User: What surface does this 64-residue minibinder cover on the Miro domain of Yarrowia lipolytica mitochondrial Rho GTPase 1?

Target: NDVIRIVVCGDEGVGKSSLITSLIKDTYVPNIQKLLPPITIPKGFSSSPDAPLSTVIVDTQFSNSPAEAEHLHREIRQANVIWLVYSDHYSCERVSIFWLPYFRNLGVNLPIVLCANVFDDVDSWNSRDSERIISDEMIPILREFKEIESCIRVSAKLNHNINQAFYLCQKAVMH

Starting binder: GPKPLDVFPRDLLLETYDEVTAEYRKEHGIEDESIPLSDEDKNDILDEVIIRLKKIYAERGLLQ

Modelled complex:
Amino acid sequence: NDVIRIVVCGDEGVGKSSLITSLIKDTYVPNIQKLLPPITIPKGFSSSPDAPLSTVIVDTQFSNSPAEAEHLHREIRQANVIWLVYSDHYSCERVSIFWLPYFRNLGVNLPIVLCANVFDDVDSWNSRDSERIISDEMIPILREFKEIESCIRVSAKLNHNINQAFYLCQKAVMH
Amino acid sequence: GPKPLDVFPRDLLLETYDEVTAEYRKEHGIEDESIPLSDEDKNDILDEVIIRLKKIYAERGLLQ
């Protein structure tokens, strides 16, 4: 495969576009437009030593519109890995009850990187409650859905772990 | 500064969490898995899981 294609999925408002922008700018950018055009990242951009290929990151939007649903479906089928994002309790439940079953229904058999995007401040990021995401959210999801290859906690707002999430997606393809 | 551990490969996390939980339950006399773990229990288990994962990551040169 000449190019790695990462499709970024998740409910509206979980921070998909913010994460992509933070990756590119290496800083948090507030008030960005939703649904970015596809972005090509040349090989060697990431700090990952194992990424010999360029990568296309595809932002998505989920809605009840048939045209948008068809577009999302097409992007997922062309992808090599799904970067699945949630940011709160509600969107976390949607991972299990909608997103993961949806991907199974499509029959795409793609590796998934599950990404908890923490919007809060530094104190919240370092809190015990934020660490408890691992046991309360990630472990139960991982037990049910073997498609998820890795989990990661990130923050677009704090510019934390964004490159690491990108690297995990690349590694999942080249694994 | 050192980065917190936030990257969790599936099998490594599940295996480590299950192992630590089983050891914790044995040490505290709550081996019956139907007995719920308190928040304090979960925090202690998580602390040990993170310690073990950091050691494994250092040994394997995993993501920074």

Model: It covers a hydrophobic patch around I134, I139 and L142, bordered by arginines, plus the strand from S150 to R153 and the helix carrying L168. All structures and binding effects here are computed, not measured. Residues numbered above 64 are the target's; the others we discuss are the binder's. Each step starts from the best design so far, the parent.

User: Binder N43 contacts target R128 and R132, L46 touches E131 and I134, and L63 touches Q164, Y167 and L168. Are N43D, L46Y and L63S favourable together?

Model: They are predicted to be neutral, so the parent stays. D43 forms salt bridges with both arginines and Y46 keeps leucine's partners, but S63 disengages, possibly cancelling a gain.

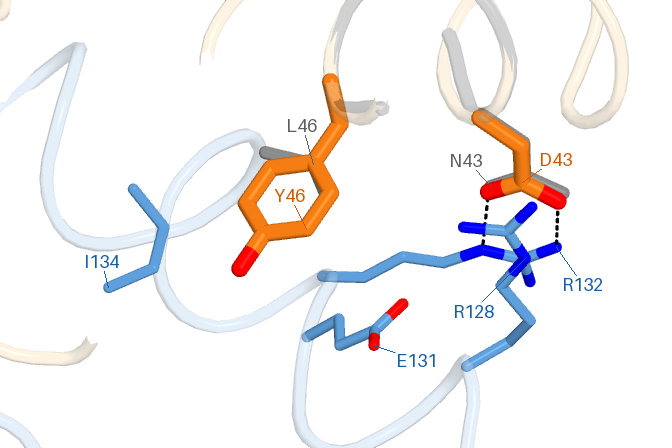
L46Y and N43D near R128, E131, R132 and I134, with old side chains gray, new ones orange and target residues blue. Throughout, dashed lines are the polar contacts of just the one model drawn; the text goes by what most predictions agree on, which may be fewer bonds.

User: R10 hydrogen-bonds to the backbone of L142 and F145, while L46 touches E131 and I134. Does R10Y with L46N damage binding?

Model: It does; predicted binding suffers greatly. No reliable pose emerges, so blaming arginine's lost hydrogen bonds is only a guess.

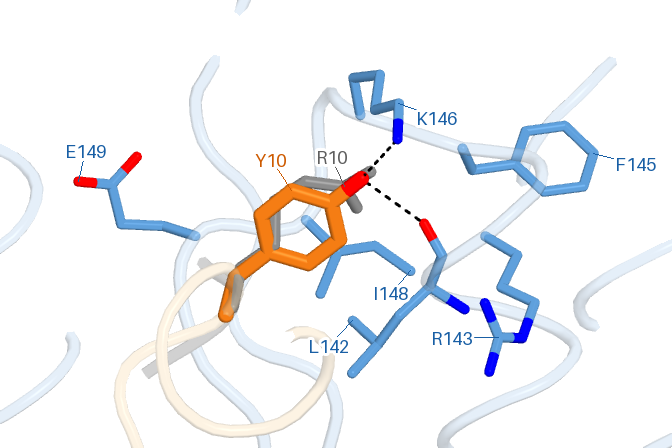
R10Y near target L142, F145, K146 and E149.

User: D6 pairs with R153 and hydrogen-bonds to N161; N43 hydrogen-bonds to R132. Does D6E with N43D compromise recognition?

Model: No, predicted recognition improves, making this the parent. The longer E6 keeps R153 and reaches W125 and H160, while D43 forms a salt bridge with R132. Either substitution could be responsible.

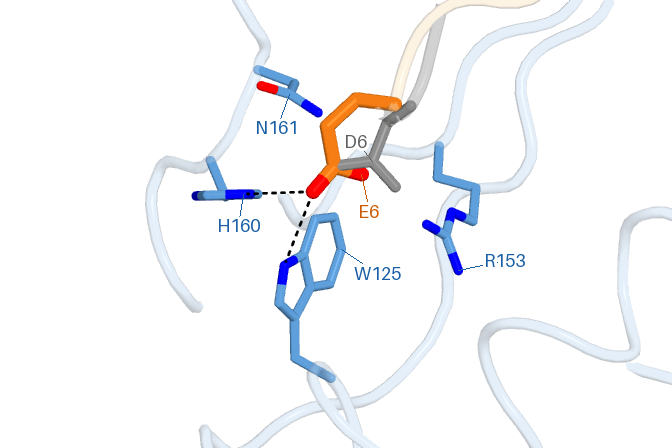
D6E near target W125, R153, H160 and N161.

User: Beside E6 and that network, V7 touches I152 and L168. Could E6P with V7F weaken the interaction?

Model: Unlikely; it is expected to stay similar, and the parent stands. F7 adds Q164, while P6 has only a backbone hydrogen bond to N161, perhaps an even trade.

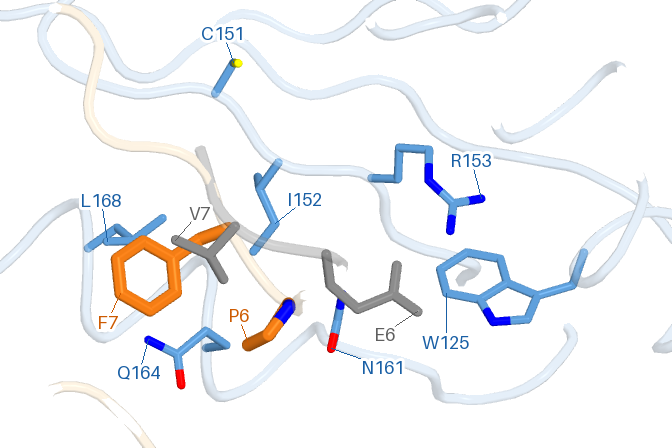
E6P and V7F near target I152, R153, N161 and Q164.

User: P9 grazes E149 and S150, D43 pairs with R132, and L46 touches E131 and I134. Do P9F, D43N and L46W represent an improvement?

Model: Yes, a slight predicted one, and all three carry forward. F9 reaches L168 and W46 lies against S135, D136 and I139, while N43 has no lasting contact. Aromatic packing may outweigh the lost salt bridge.

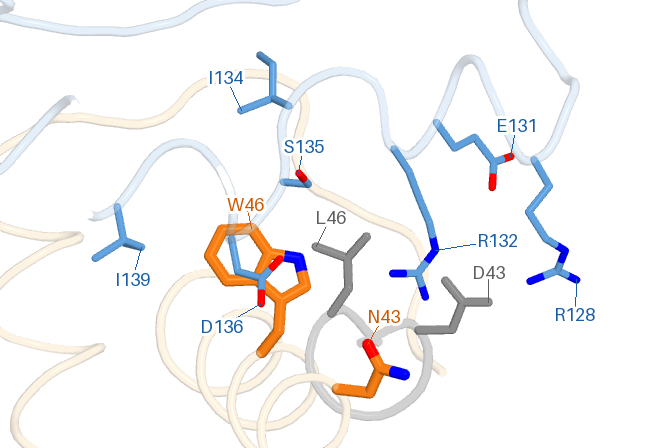
L46W and D43N near target R132, S135, D136 and I139.

User: F8 touches I134 and hydrogen-bonds to C151, backbone to backbone; W46 covers S135, D136 and I139. Would F8V with W46Y mature affinity?

Model: No, predicted affinity stays flat, and neither is kept. V8 preserves the backbone bond and hydrophobic contact, and Y46 hydrogen-bonds to D136, so both seem adequate stand-ins.

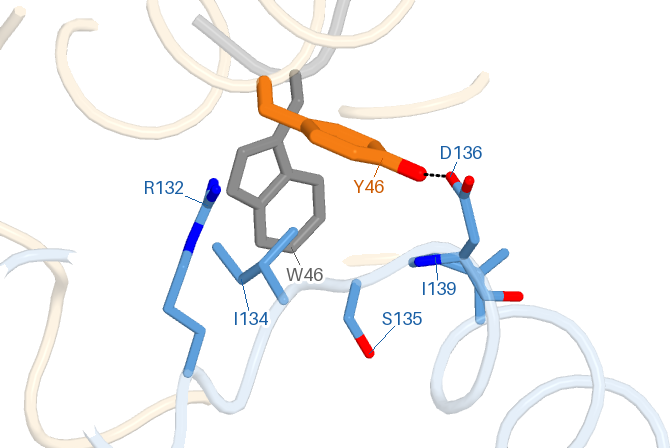
W46Y near target I134, S135 and D136.

User: E6 engages R153, H160 and N161, and W46 sits as before. Is E6D with W46Y favourable?

Model: It is computed as neutral, leaving the parent unchanged. D6 retains R153 and N161, while Y46 moves to R132. Either acid apparently serves here.

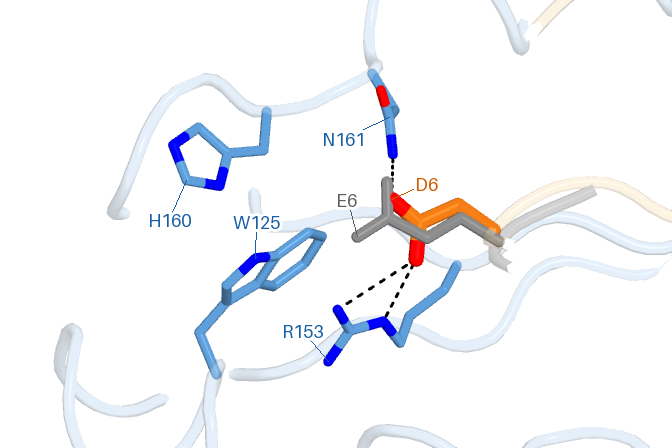
E6D near target R153, H160 and N161.

User: F8 touches I134, F9 touches L168, and K42 brushes D136. Do F8V, F9P and K42I damage binding?

Model: They do; modelled binding suffers severely. V8 keeps I134 and I42 rests on D136, but P9 abandons L168. Since F8V is tolerated earlier, losing the F9 ring is a plausible cause, though not an isolated one.

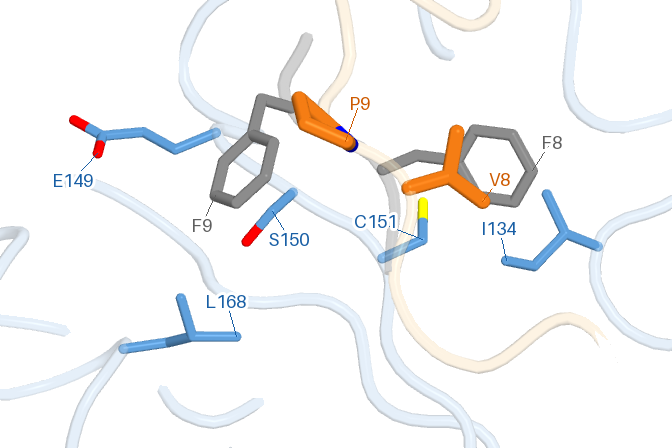
F8V and F9P near target I134, C151 and L168.

User: E6 pairs with R153, and R10 hydrogen-bonds to the backbone of L142 and R143. Does E6L with R10L compromise recognition?

Model: Yes, predicted recognition is badly compromised. Both leucines still touch the target, but their side chains cannot form salt bridges or hydrogen bonds, which probably explains the loss.

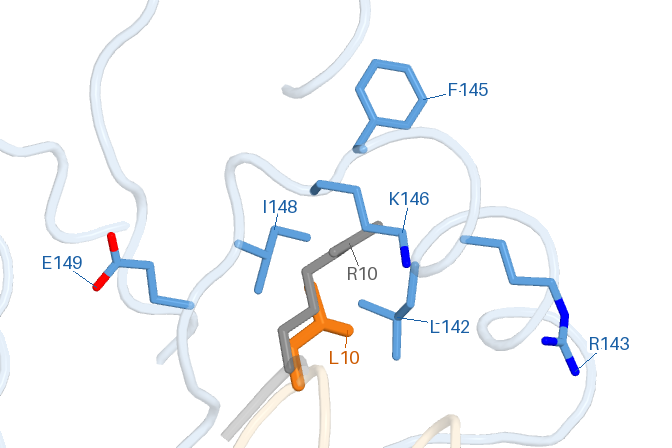
R10L near target L142, R143, K146 and E149.

User: L13 touches I139; L14 touches I139, L142 and R143. Could L13M with L14A weaken the interaction?

Model: Yes, weakening is predicted. M13 adds L142, but A14 loses its contacts, probably because alanine is too short to cover the patch.

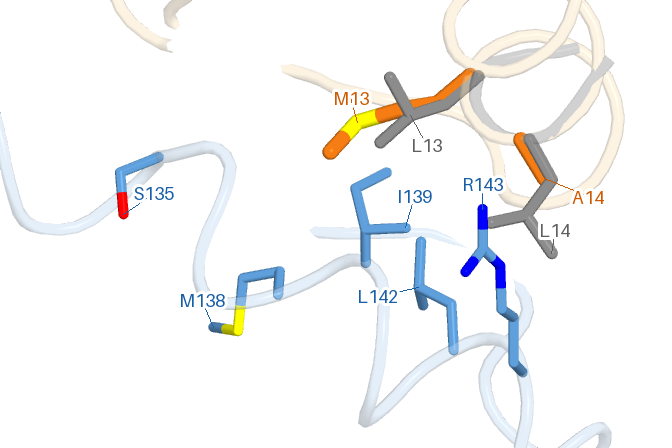
L13M and L14A near target I139, L142 and R143.

User: E6 engages R153, H160 and N161, while V7 touches only I152. Does E6P with V7F represent an improvement on this parent?

Model: Yes, a predicted improvement, and it becomes the parent. P6's backbone bonds to N161, F7 spans I152, Q164, Y167 and L168, and F9 gains K171. The same pair is neutral earlier, so context matters; perhaps F7 and F9 now cover that helix together.

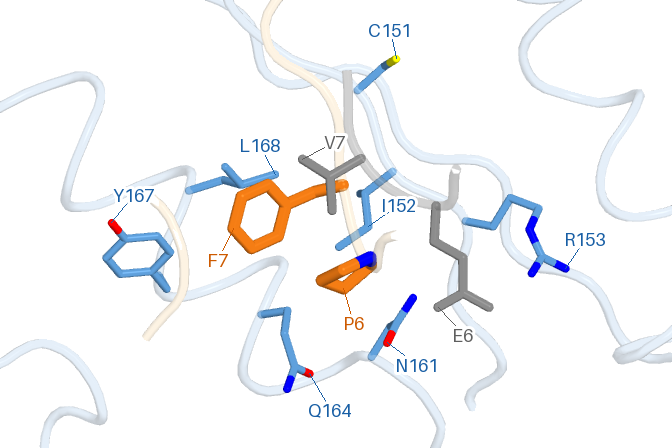
E6P and V7F near target N161, Q164, Y167 and L168.

User: F9 rests on L168 and K171, and D18 pairs with R143. Would F9E with D18G mature affinity?

Model: No, it sharply erodes predicted affinity. E9 pairs with K171 but leaves L168, and G18 loses R143. One new salt bridge apparently cannot repay both losses, and glycine may also loosen the binder's first helix.

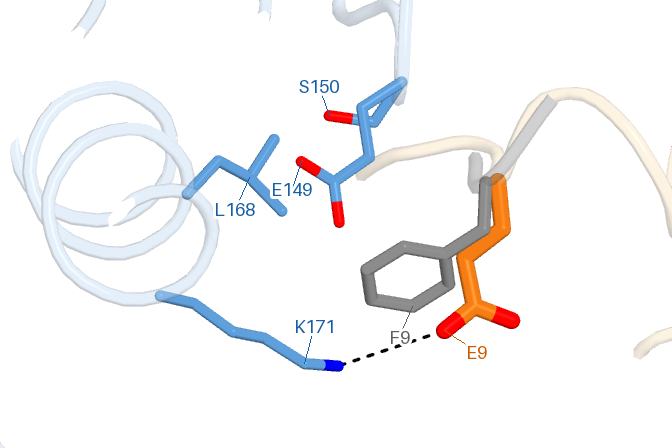
F9E near target L168 and K171.

User: P6's backbone bonds to N161, and N43 contacts R128 and R132. Is P6Q with N43D favourable?

Model: The prediction is neutral, so the parent remains. Q6 hydrogen-bonds to N161 and Q164, and D43 pairs with both arginines. The cost of shedding water may offset these polar gains.

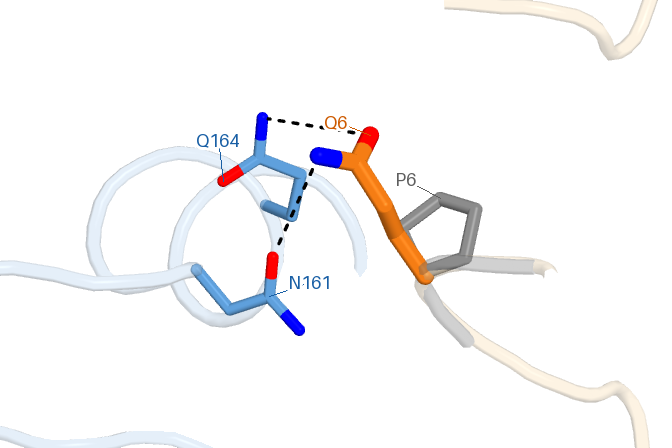
P6Q near target N161 and Q164.

User: P6 meets N161, F7 spans I152 and the L168 helix, and W46 touches I134 and S135. Do P6Q, F7V and W46Y damage binding?

Model: They do; predicted binding suffers and the binder shifts. Q6 reaches W125 and R153 and Y46 bonds to D136, but V7 keeps only I152. Reduced aromatic packing may be the cost.

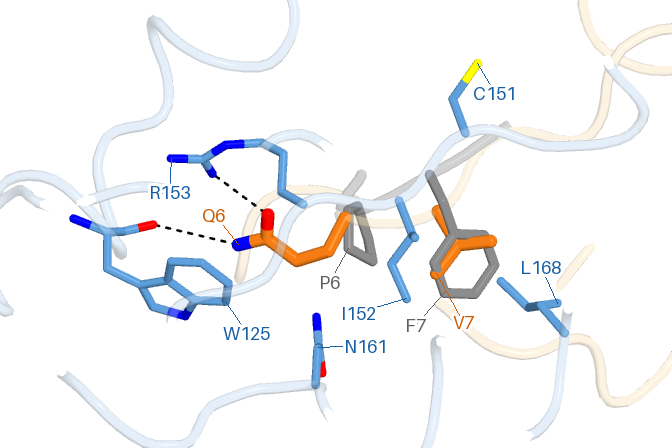
P6Q and F7V near target W125, I152 and R153, with the old binder overlaid on the new pose.

User: F7 has those same partners, L14 covers I139, L142 and R143, and Q64 touches Y167. Do F7I, L14H and Q64F compromise recognition?

Model: Yes, predicted recognition falls steeply. With no dependable pose, contacts cannot explain why, though polar histidine may suit the hydrophobic patch poorly.

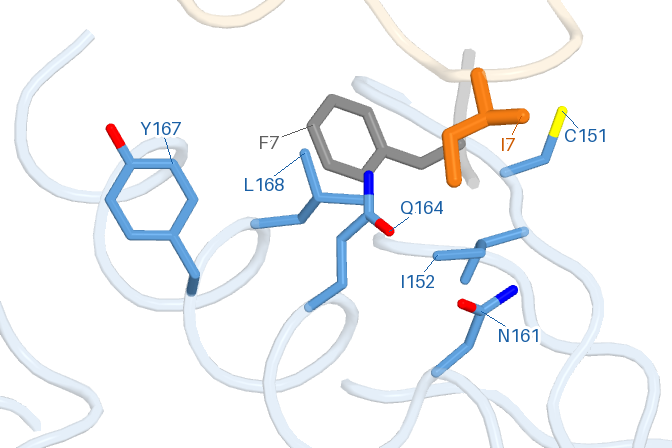
F7I near target I152, Y167 and L168.

User: F7 still spans that helix, and K42 lies against the similarly charged R132. Could F7V with K42I weaken the interaction?

Model: Unlikely; it is expected to stay similar, and the parent holds. V7 retains Q164 and L168, while I42 touches R132 without repulsion, possibly compensating for the lost ring.

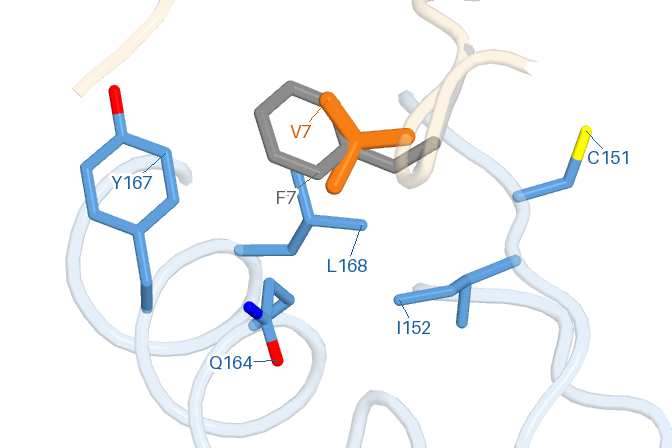
F7V near target Q164, Y167 and L168.

User: F8 touches I134 and C151; W46 touches I134 and S135. Does F8K with W46Y represent an improvement?

Model: No, a predicted regression. K8 keeps the backbone bond and pairs with E131, while Y46 moves to R128, E131 and R132. Both leave I134, suggesting that covering it matters.

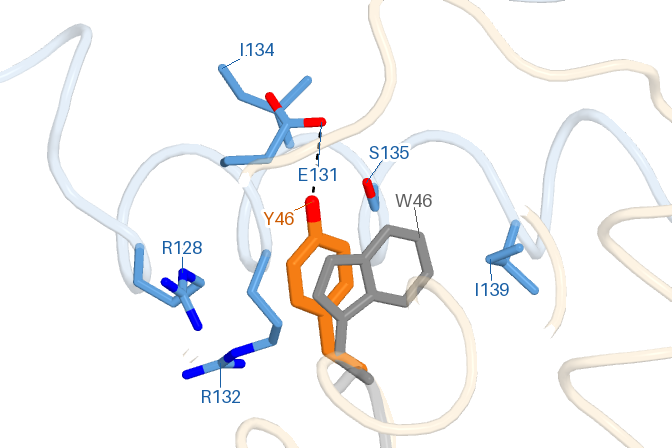
W46Y near target R128, E131, R132 and I134.

User: L13 touches I139, and N43 contacts R128 and R132. Would L13F with N43D mature affinity?

Model: No, it erodes predicted affinity. F13 adds I134 and L142 and D43 pairs with R132, but P6 loses N161 and F7 loses Q164 and Y167. The bulkier ring may displace the binder's loop.

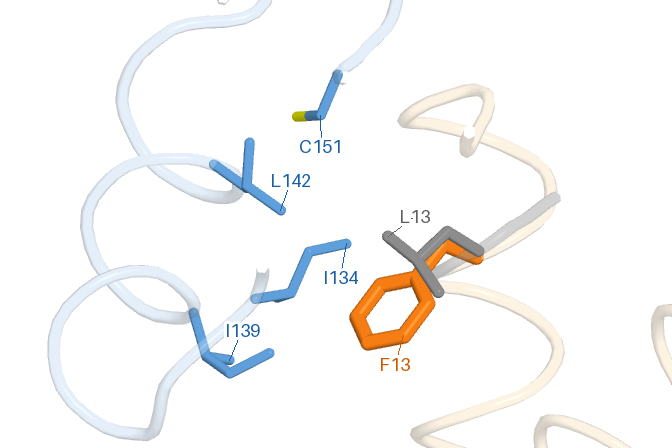
L13F near target I134, I139 and L142.

User: Which design is best overall, and what does this target want?

Model: The best carries D6P, V7F, P9F and L46W. It is predicted to bind far better than the start, with a confidently modelled interface.

Final binder: GPKPLPFFFRDLLLETYDEVTAEYRKEHGIEDESIPLSDEDKNDIWDEVIIRLKKIYAERGLLQ

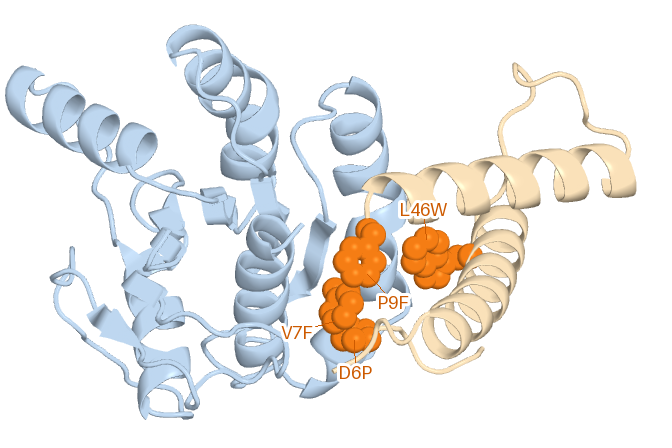
The final complex, with the target pale blue, the binder pale orange and changed side chains as orange spheres.

The predictions favour a hydrophobic binder loop: F7 and F9 against the target's L168 helix, and a nonpolar residue at 8 covering I134 while its backbone bonds to C151. Valine can serve at 7 or 8 in some combinations, and position 6 accepts several side chains. In the binder's helices, they favour R10 bonding to target backbone, leucines at 13 and 14 on the I139 patch, D18 opposite R143, and a large side chain at 46.

Extra salt bridges from position 43 bring no consistent predicted gain. Avoid replacing R10, charging 8 or 9, putting phenylalanine at 13, making 14 small or polar, or putting glycine at 18, although each of these warnings rests on substitutions made in combination.